Reshaping a minibinder against ribosomal protein uS7

The surface this binder covers on small ribosomal subunit protein uS7, from Blochmanniella pennsylvanica, takes in a long helix, some neighbouring strands and the loop that ends the chain. The binder has 64 residues and meets this surface with two helices. All structures and binding outcomes here are computed, not measured.

Target sequence: MPRRRIVTKRNILPDPRFGSDLLAKFINILMLNGKKSTAESIVYSALDSLFRRSNKNCLEAFEIALNNVRPVVEVKSRRVGGSTYQVPVEVRLVRRNTLAMRWIIEAARKRNDKSMELRLASELLDAIEGKGHAVKKREEIHRIAESNKAFAHYRW

Starting binder: QEEEEERDRELERLFKELDELLKEPERFQREREEEGDSEERRERIERMPKRFQELLARIFEVIQ

Predicted starting complex, target first:
């Protein structure tokens, strides 16, 4: 008989400064080589810079930026009969946060600012305004998904 | 900077190509109503899913 016990979903501890589960997740996604304190320092410095530049509460500003990057759909590659297909898939709520955070971090790493905290602050500020590379990626993927829906809906 | 602008231009071109491809179903329907069924048109319609997926794969590759 297979073992009945199901491994429960691991809960991340809230971030030590604001007590936010959302920030704790963001810190974990940013973390490289297990260096959590380095990632925490980068995130908190970026939030301080974001506060000074946006004049918004740090958590509020972060939430606005995430909301503008969160996708509703994503495109997955599926292999059928030796061919690869690009298929739109609705994104589950938890994964929407993960994708948004990942895209913000990836976009920030490509920026030319002097430090990672400045790169993050600049990308987050752009996201708040509905622009930046993370928001652009969301829009491009949504456009592919909309095209897929239109094509699949058409009756020949 | 220059590479990103080239990426954006390529994506815009590919999305325009996609928009044109998505107009073909309506055109095929109109032609069938005006001219009746055609084996040539039927074969073009049968190739549409592959053409669509190939274009999406090109777009997705640039986005990545």
């Amino acid at each position: 008989m297979p073992r009945r016990r199901i491994v429960t979903k691991r809960n991340i501890l809230p971030d030590p400064r604001f007590g936010s589960d959302l920030l704790a997740k963001f810190i974990n996604i940013l973390m490289l080589n297990g260096k959590k304190s380095t990632a925490e320092s980068i995130v908190y410095s970026a939030l301080d810079s974001l506060f000074r530049r946006s004049n918004k509460n740090c958590l509020e500003a972060f939430e606005i930026a995430l909301n503008n990057v969160r996708p509703v759909v994503e495109v997955k590659s599926r292999r059928v009969g030796g061919s690869t297909y690009q298929v739109p898939v609705e994104v589950r709520l938890v994964r929407r946060n993960t994708l948004a955070m990942r895209w913000i971090i990836e976009a920030a790493r490509k920026r030319n600012d002097k430090s990672m905290e400045l790169r993050l602050a600049s990308e987050l500020l752009d996201a708040i305004e509905g622009k930046g590379h993370a928001v652009k990626k969301r829009e491009e993927i949504h456009r592919i998904a909309e095209s897929n829906k239109a094509f699949a809906h058409y009756r020949w | 900077q220059e590479e990103e602008e080239e990426r954006d231009r390529e994506l815009e071109r590919l999305f325009k190509e996609l928009d044109e491809l998505l107009k073909e179903p309506e055109r095929f329907q109109r032609e069938r109503e005006e001219e009746g069924d055609s084996e040539e048109r039927r074969e073009r319609i049968e190739r549409m899913p592959k053409r669509f997926q190939e274009l999406l794969a090109r777009i997705f590759e640039v986005i990545q």

Each step alters the best design so far, called the reference, and is compared with it.

1. Is the Leu56 to Arg variant predicted to bind less well than the reference? Yes, far weaker binding is predicted. Leu56, on the binder's second helix, lies against the target's Gln86 and Ile144. With arginine the complex cannot be modelled reliably, so the new contacts are unknown. A long, charged side chain probably fits poorly against nonpolar Ile144.

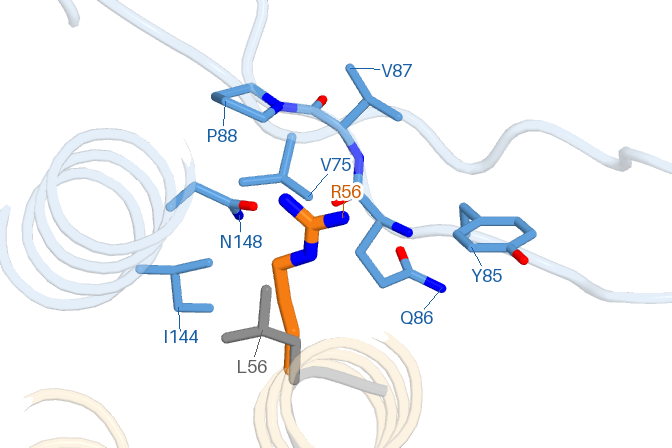
Leu56 to Arg, overlaid on the earlier pose near target Gln86 and Ile144, with the old side chain gray, the new one orange and target residues blue, as in all close-ups. Here and below, any dashes link polar atoms that lie close in one sampled model; the text follows the consensus of the predictions, so the two can differ.

2. Is there any binding benefit from Glu4 to Phe? Yes, a predicted benefit. Near the start of the first helix, Glu4 hydrogen-bonds to the target's His133 and forms a salt bridge with Lys136. Phenylalanine gives up both bonds but rests against His133 and Lys110. An aromatic ring can cover a histidine and the carbon stem of a lysine, which may be worth more than exposed polar bonds. This variant becomes the reference.

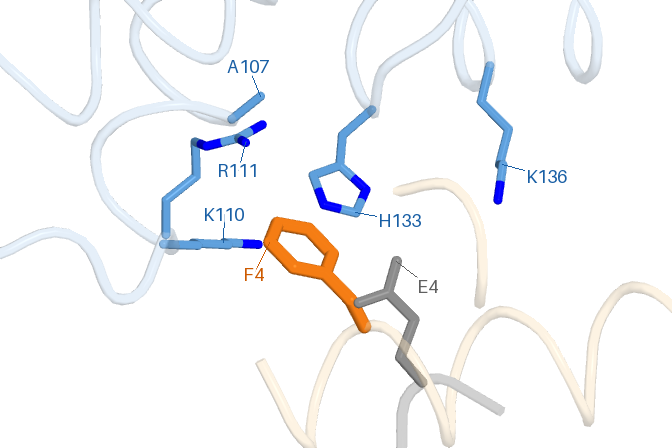
Glu4 to Phe, with target Lys110, His133 and Lys136.

3. Is binding impaired by Phe15 to Asp? Yes, severely, according to the prediction. Midway along the first helix, Phe15 covers the target's Glu140, Arg143 and Ile144. Aspartate gains a salt bridge with Arg143, but leaves Ile144 and brings negative charge close to Glu140. The new ion pair apparently cannot make up for that repulsion and the lost nonpolar contact.

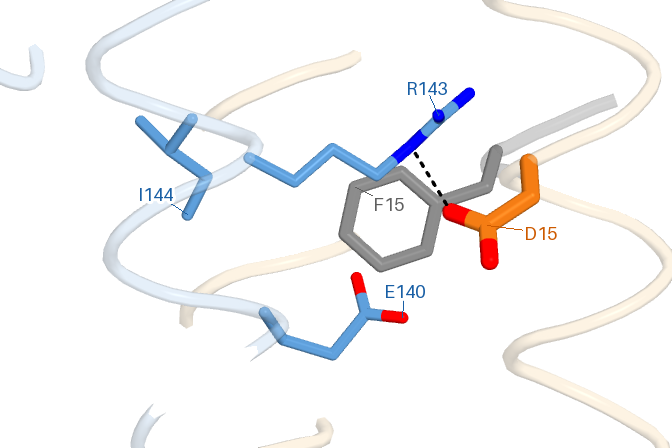
Phe15 to Asp, with target Glu140, Arg143 and Ile144.

4. Is weaker binding expected from Phe4 to Asp, Leu18 to Val and Ile63 to Glu together? Yes, much weaker binding is expected. In the reference, Phe4 meets the target's Lys110 and His133, Leu18 on the first helix meets Ser147, and Ile63 at the end of the second meets Lys137, Glu140, Ile141 and Ile144. The variant has no dependable placement. Turning two nonpolar contacts into acids is a plausible cause, but no single substitution can be blamed.

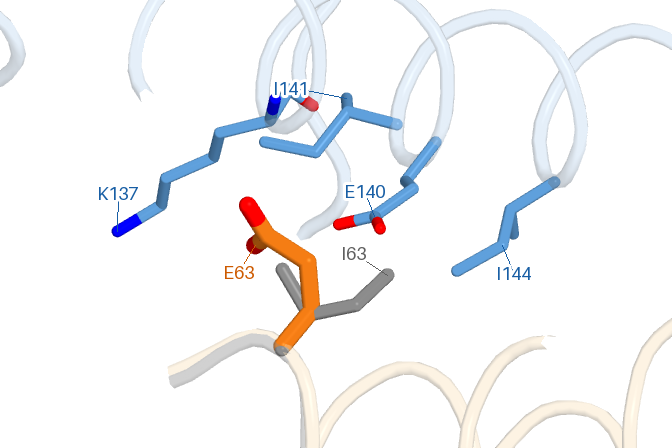
Ile63 to Glu, overlaid on the earlier pose, with target Lys137, Glu140, Ile141 and Ile144.

5. Does binding gain anything from Arg7 to Met? No, it is a large predicted liability. Arg7, on the first helix, forms a salt bridge with the target's Glu140, which neutral methionine cannot do. Losing the positive charge may matter, although the modelled complex is too uncertain to show what happens.

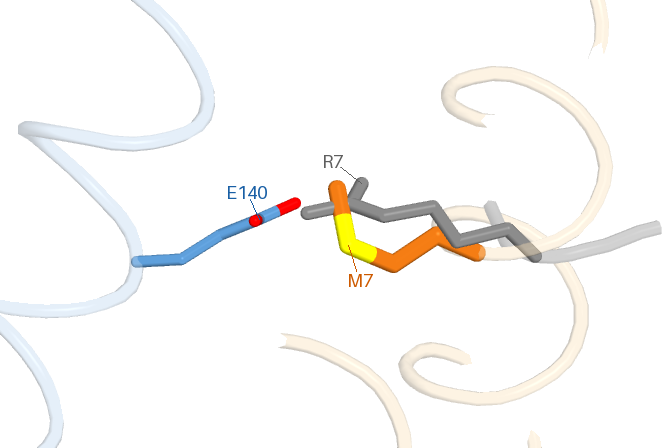
Arg7 to Met, overlaid on the earlier pose, with target Glu140.

6. Is binding impaired by combining Phe15 to Met, Pro25 to Tyr and Leu56 to Ala? Yes, predicted binding falls sharply. Tyr25, on the first helix, keeps proline's contact with the target's Tyr154 and adds a hydrogen bond to the Arg155 backbone. However, Met15 no longer reaches Ile144, Ala56 only grazes it, and the binder's Ile63 loses it too. Uncovering Ile144 is a likely explanation, though the three effects cannot be separated.

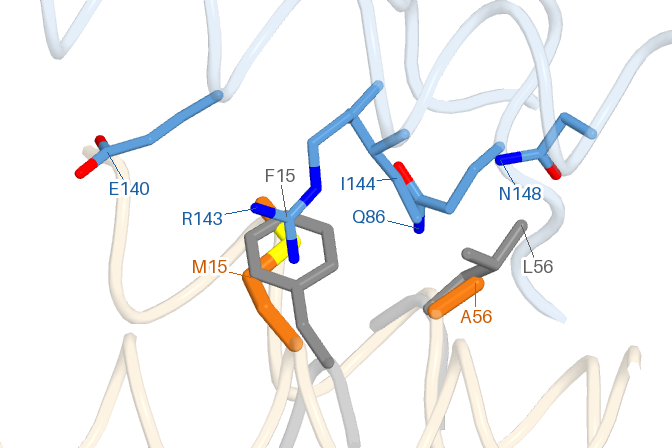
Phe15 to Met and Leu56 to Ala, with target Gln86, Glu140, Arg143 and Ile144.

7. Would the Asp8 to Glu variant be expected to bind less well? Yes, weaker binding is predicted. Asp8, on the first helix, pairs with the target's Lys136 while sitting near the like-charged Glu140. Glutamate, one carbon longer, loses the salt bridge and stays near Glu140, and the binder's Phe4 slips off Lys110. Reach seems to matter here as well as charge.

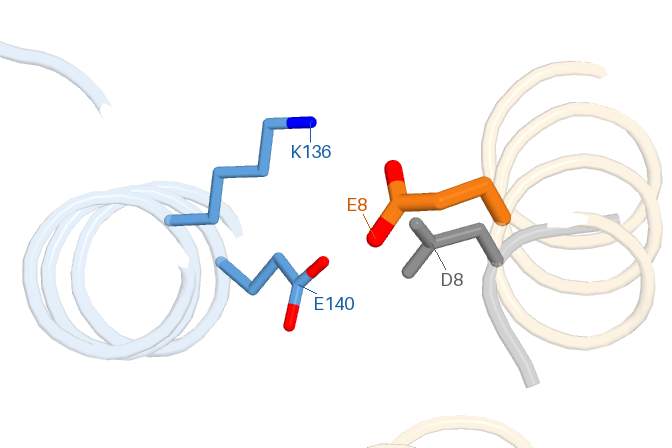
Asp8 to Glu, with target Lys136 and Glu140.

8. Is there any benefit from Phe60 to Thr? No benefit and no harm are predicted. Late in the second helix, Phe60 touches Val75 and Gln86 on the target's strands. The smaller threonine keeps only Gln86, while the binder's Met48 picks up Trp156. The ring appears dispensable, but the reference retains it.

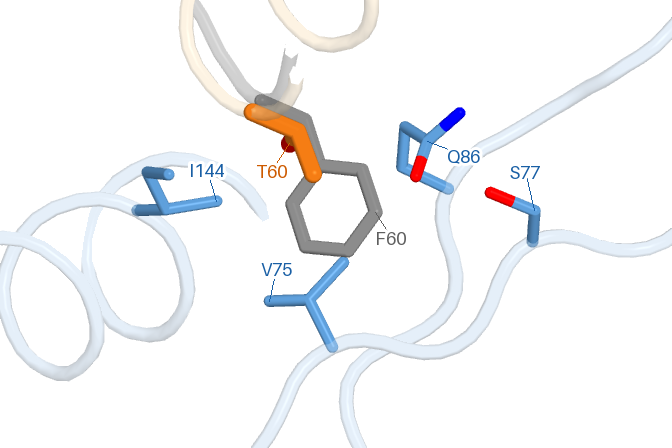
Phe60 to Thr, with target Val75 and Gln86.

9. Does Gln53 to Leu impair binding? Yes, the modelled loss is large. Gln53, on the second helix, lies against the target's Tyr85 and hydrogen-bonds to the backbone of Gln86. Leucine preserves the Tyr85 contact but has no amide to make the bond. This suggests that the strand needs a polar partner here.

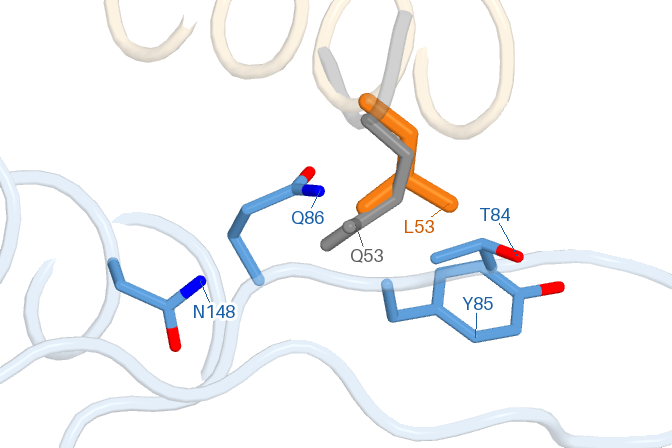
Gln53 to Leu, with target Tyr85 and Gln86.

10. Should the Phe52 to Ile variant be expected to bind less well? Yes, weaker binding is expected. From the second helix, Phe52 spans the target's Ser147, Asn148 and Phe151. Isoleucine keeps Phe151 and touches Trp156, but leaves the other two. Despite some new contacts elsewhere, a branched side chain seems a poor replacement for the broad, flat ring.

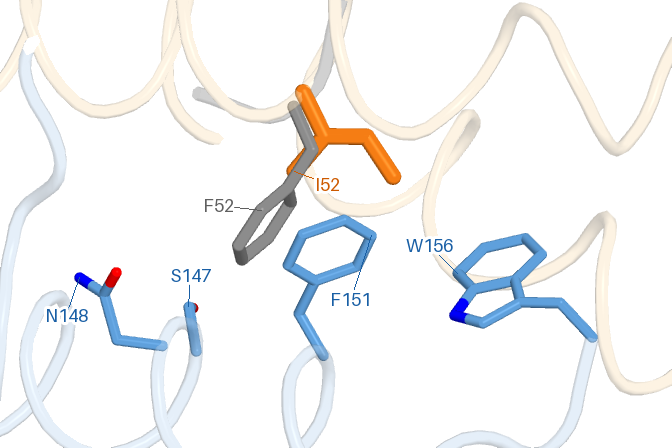
Phe52 to Ile, with target Ser147, Asn148, Phe151 and Trp156.

11. Does binding benefit from Asp19 to Gln? No, it is a predicted liability. Asp19, on the first helix, forms a salt bridge with the target's Arg143. Neutral glutamine finds no lasting partner, so the missing ion pair probably accounts for the loss.

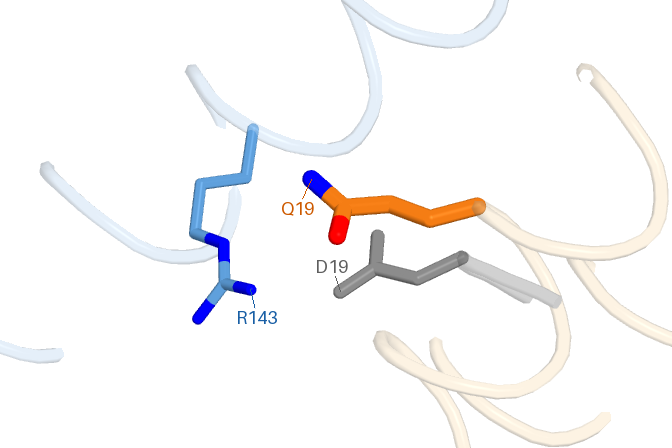
Asp19 to Gln, with target Arg143.

12. Is binding impaired by Pro25 to Ala? Not at all; it is predicted to be enhanced. Pro25 touches only the target's Tyr154, whereas alanine nestles among Phe151, Tyr154 and Trp156. The binder's Glu26 and Gln29 also reach Tyr154, and its Arg32 hydrogen-bonds to the Arg155 backbone. Proline disrupts a helix's hydrogen bonding, so replacing it may let this stretch settle against the target's terminal loop. The reference now carries Phe4 and Ala25.

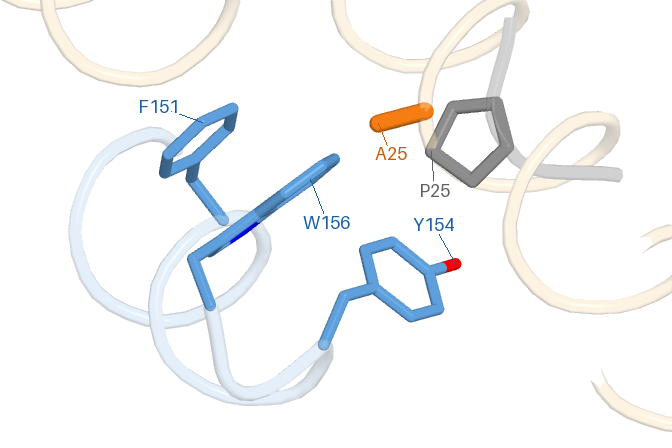
Pro25 to Ala, with target Phe151, Tyr154 and Trp156.

13. Is weaker binding predicted for Phe15 to Trp? No, comparable binding is predicted. Tryptophan still covers the target's Arg143 and Ile144, and its ring NH can supply the new hydrogen bond to Glu140. Meanwhile the binder's Arg7 loses its salt bridge with Glu140, and Leu18 leaves Ser147. Gains and losses seem to cancel, and the reference keeps Phe15. That salt bridge is evidently replaceable, so it may not fully explain step 5.

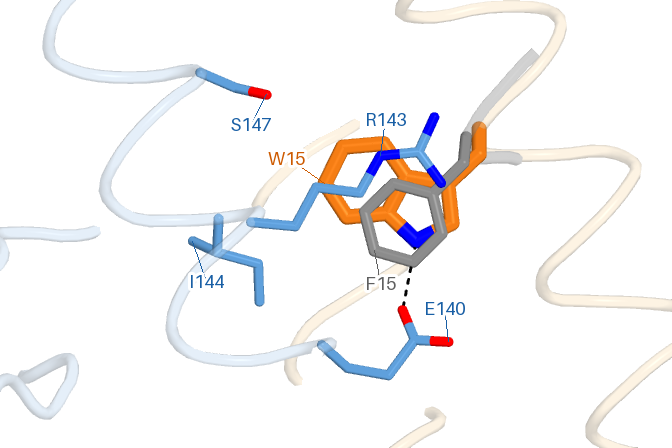
Phe15 to Trp, with target Glu140, Arg143, Ile144 and Ser147.

14. Is anything gained from Leu18 to Val? The prediction shows neither benefit nor harm. The shorter valine all but loses leucine's contact with the target's Ser147, while the binder's Leu22 gains Ala150. Position 18 seems to contribute little, which points toward the two acids as the trouble in step 4. Leu18 stays.

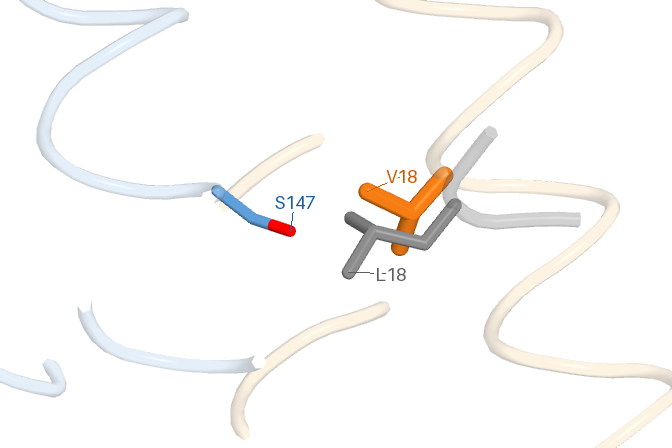
Leu18 to Val, with target Ser147.

15. Is binding impaired by Glu3 to Val, Phe15 to Tyr and Ile45 to Val together? Yes, greatly, in the prediction. Position 3, early in the first helix, has no stable target contact before or after. Val45, on the second helix, touches the target's Trp156 as isoleucine does. Tyr15 keeps Glu140 and Arg143 but loses Ile144, as aspartate and methionine do. That makes it a suspect, though tyrosine is not tested alone.

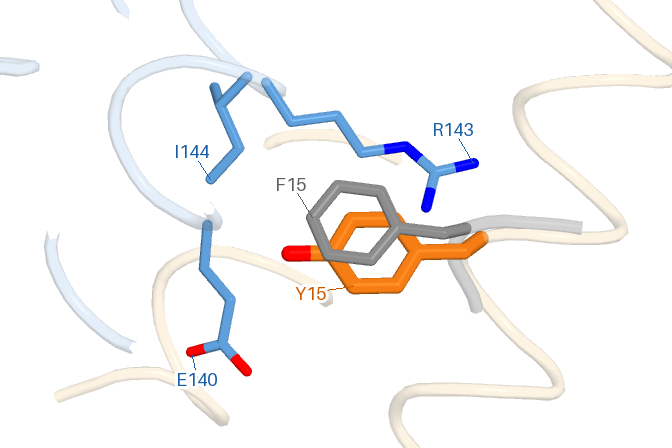
Phe15 to Tyr, with target Glu140, Arg143 and Ile144.

16. Would the Phe60 to Tyr variant be expected to bind less well? Yes, far weaker binding is expected. In the current reference Phe60 rests on the target's Val75. Tyr60 instead meets Val73 and Glu146 in a changed pose, and the binder loses contacts from Phe4, Leu11 and Glu26. Since threonine is tolerated, the problem may be finding room for a hydroxyl at the tip of a large ring.

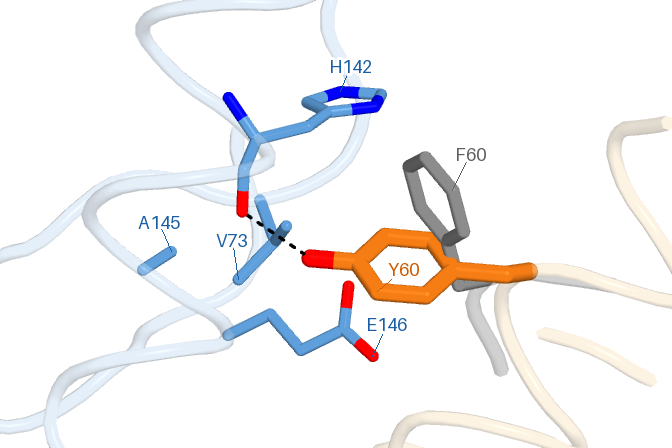
Phe60 to Tyr, with the old binder overlaid on the new pose, near target Val73 and Glu146.

17. Is there any benefit from combining Glu3 to Thr, Phe15 to Trp and Ile45 to Gly? Yes, a predicted benefit. Thr3, like glutamate, makes no persistent target contact, and Gly45 only brushes the target's Trp156, which isoleucine packs against. Trp15 again hydrogen-bonds to Glu140 and covers Arg143 and Ile144. Elsewhere the binder's Glu26 gains a hydrogen bond to Tyr154, and Ala57 meets Gln86. Trp15 alone is neutral in step 13, so the gain seems to need one or both of the other substitutions; the contacts do not reveal which. All three are kept.

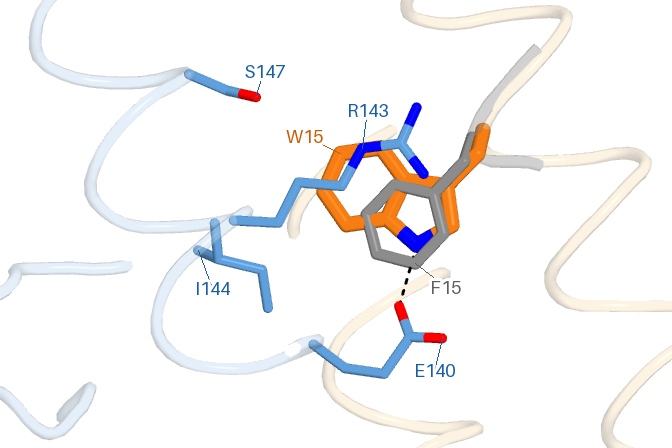
Phe15 to Trp, with target Glu140, Arg143, Ile144 and Ser147.

The design from step 17 is the best overall, carrying Glu3 to Thr, Glu4 to Phe, Phe15 to Trp, Pro25 to Ala and Ile45 to Gly. It is predicted to bind far better than the starting binder, with a confidently modelled interface.

Final binder: QETFEERDRELERLWKELDELLKEAERFQREREEEGDSEERRERGERMPKRFQELLARIFEVIQ

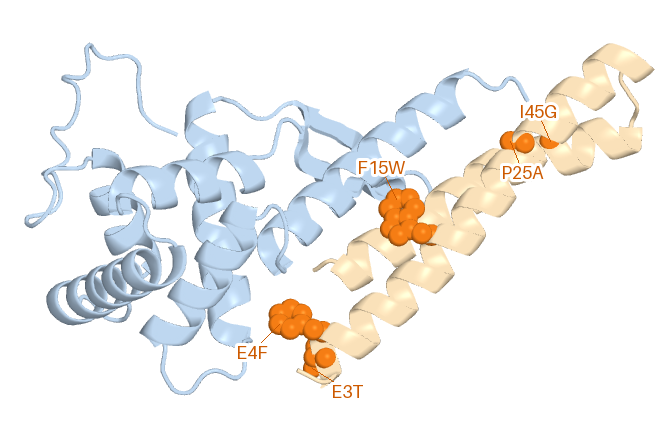
The whole final complex, with the target pale blue, the binder pale orange and side chains that differ from the start as orange spheres.

What does this target want from a binder? The predictions favor nonpolar cover over the target's Ile144, supplied by Phe or Trp at binder position 15 and Leu56, with Ile59 alongside. They favor aromatic rings at position 4, against the target's Lys110 and His133, and at position 52, across Ser147, Asn148 and Phe151. At position 25, a small, helix-friendly alanine suits the target's Tyr154 and Trp156.

Among the binder's polar residues, the predictions favor keeping Gln53 for the target's Gln86 backbone, Asp19 for Arg143, the short Asp8 beside Lys136, and Arg7, whose role is less clear. Smaller side chains are tolerated at binder positions 18 and 60. The predictions argue against Asp at 15, Arg at 56, Tyr at 60, and nonpolar replacements for Arg7 or Gln53.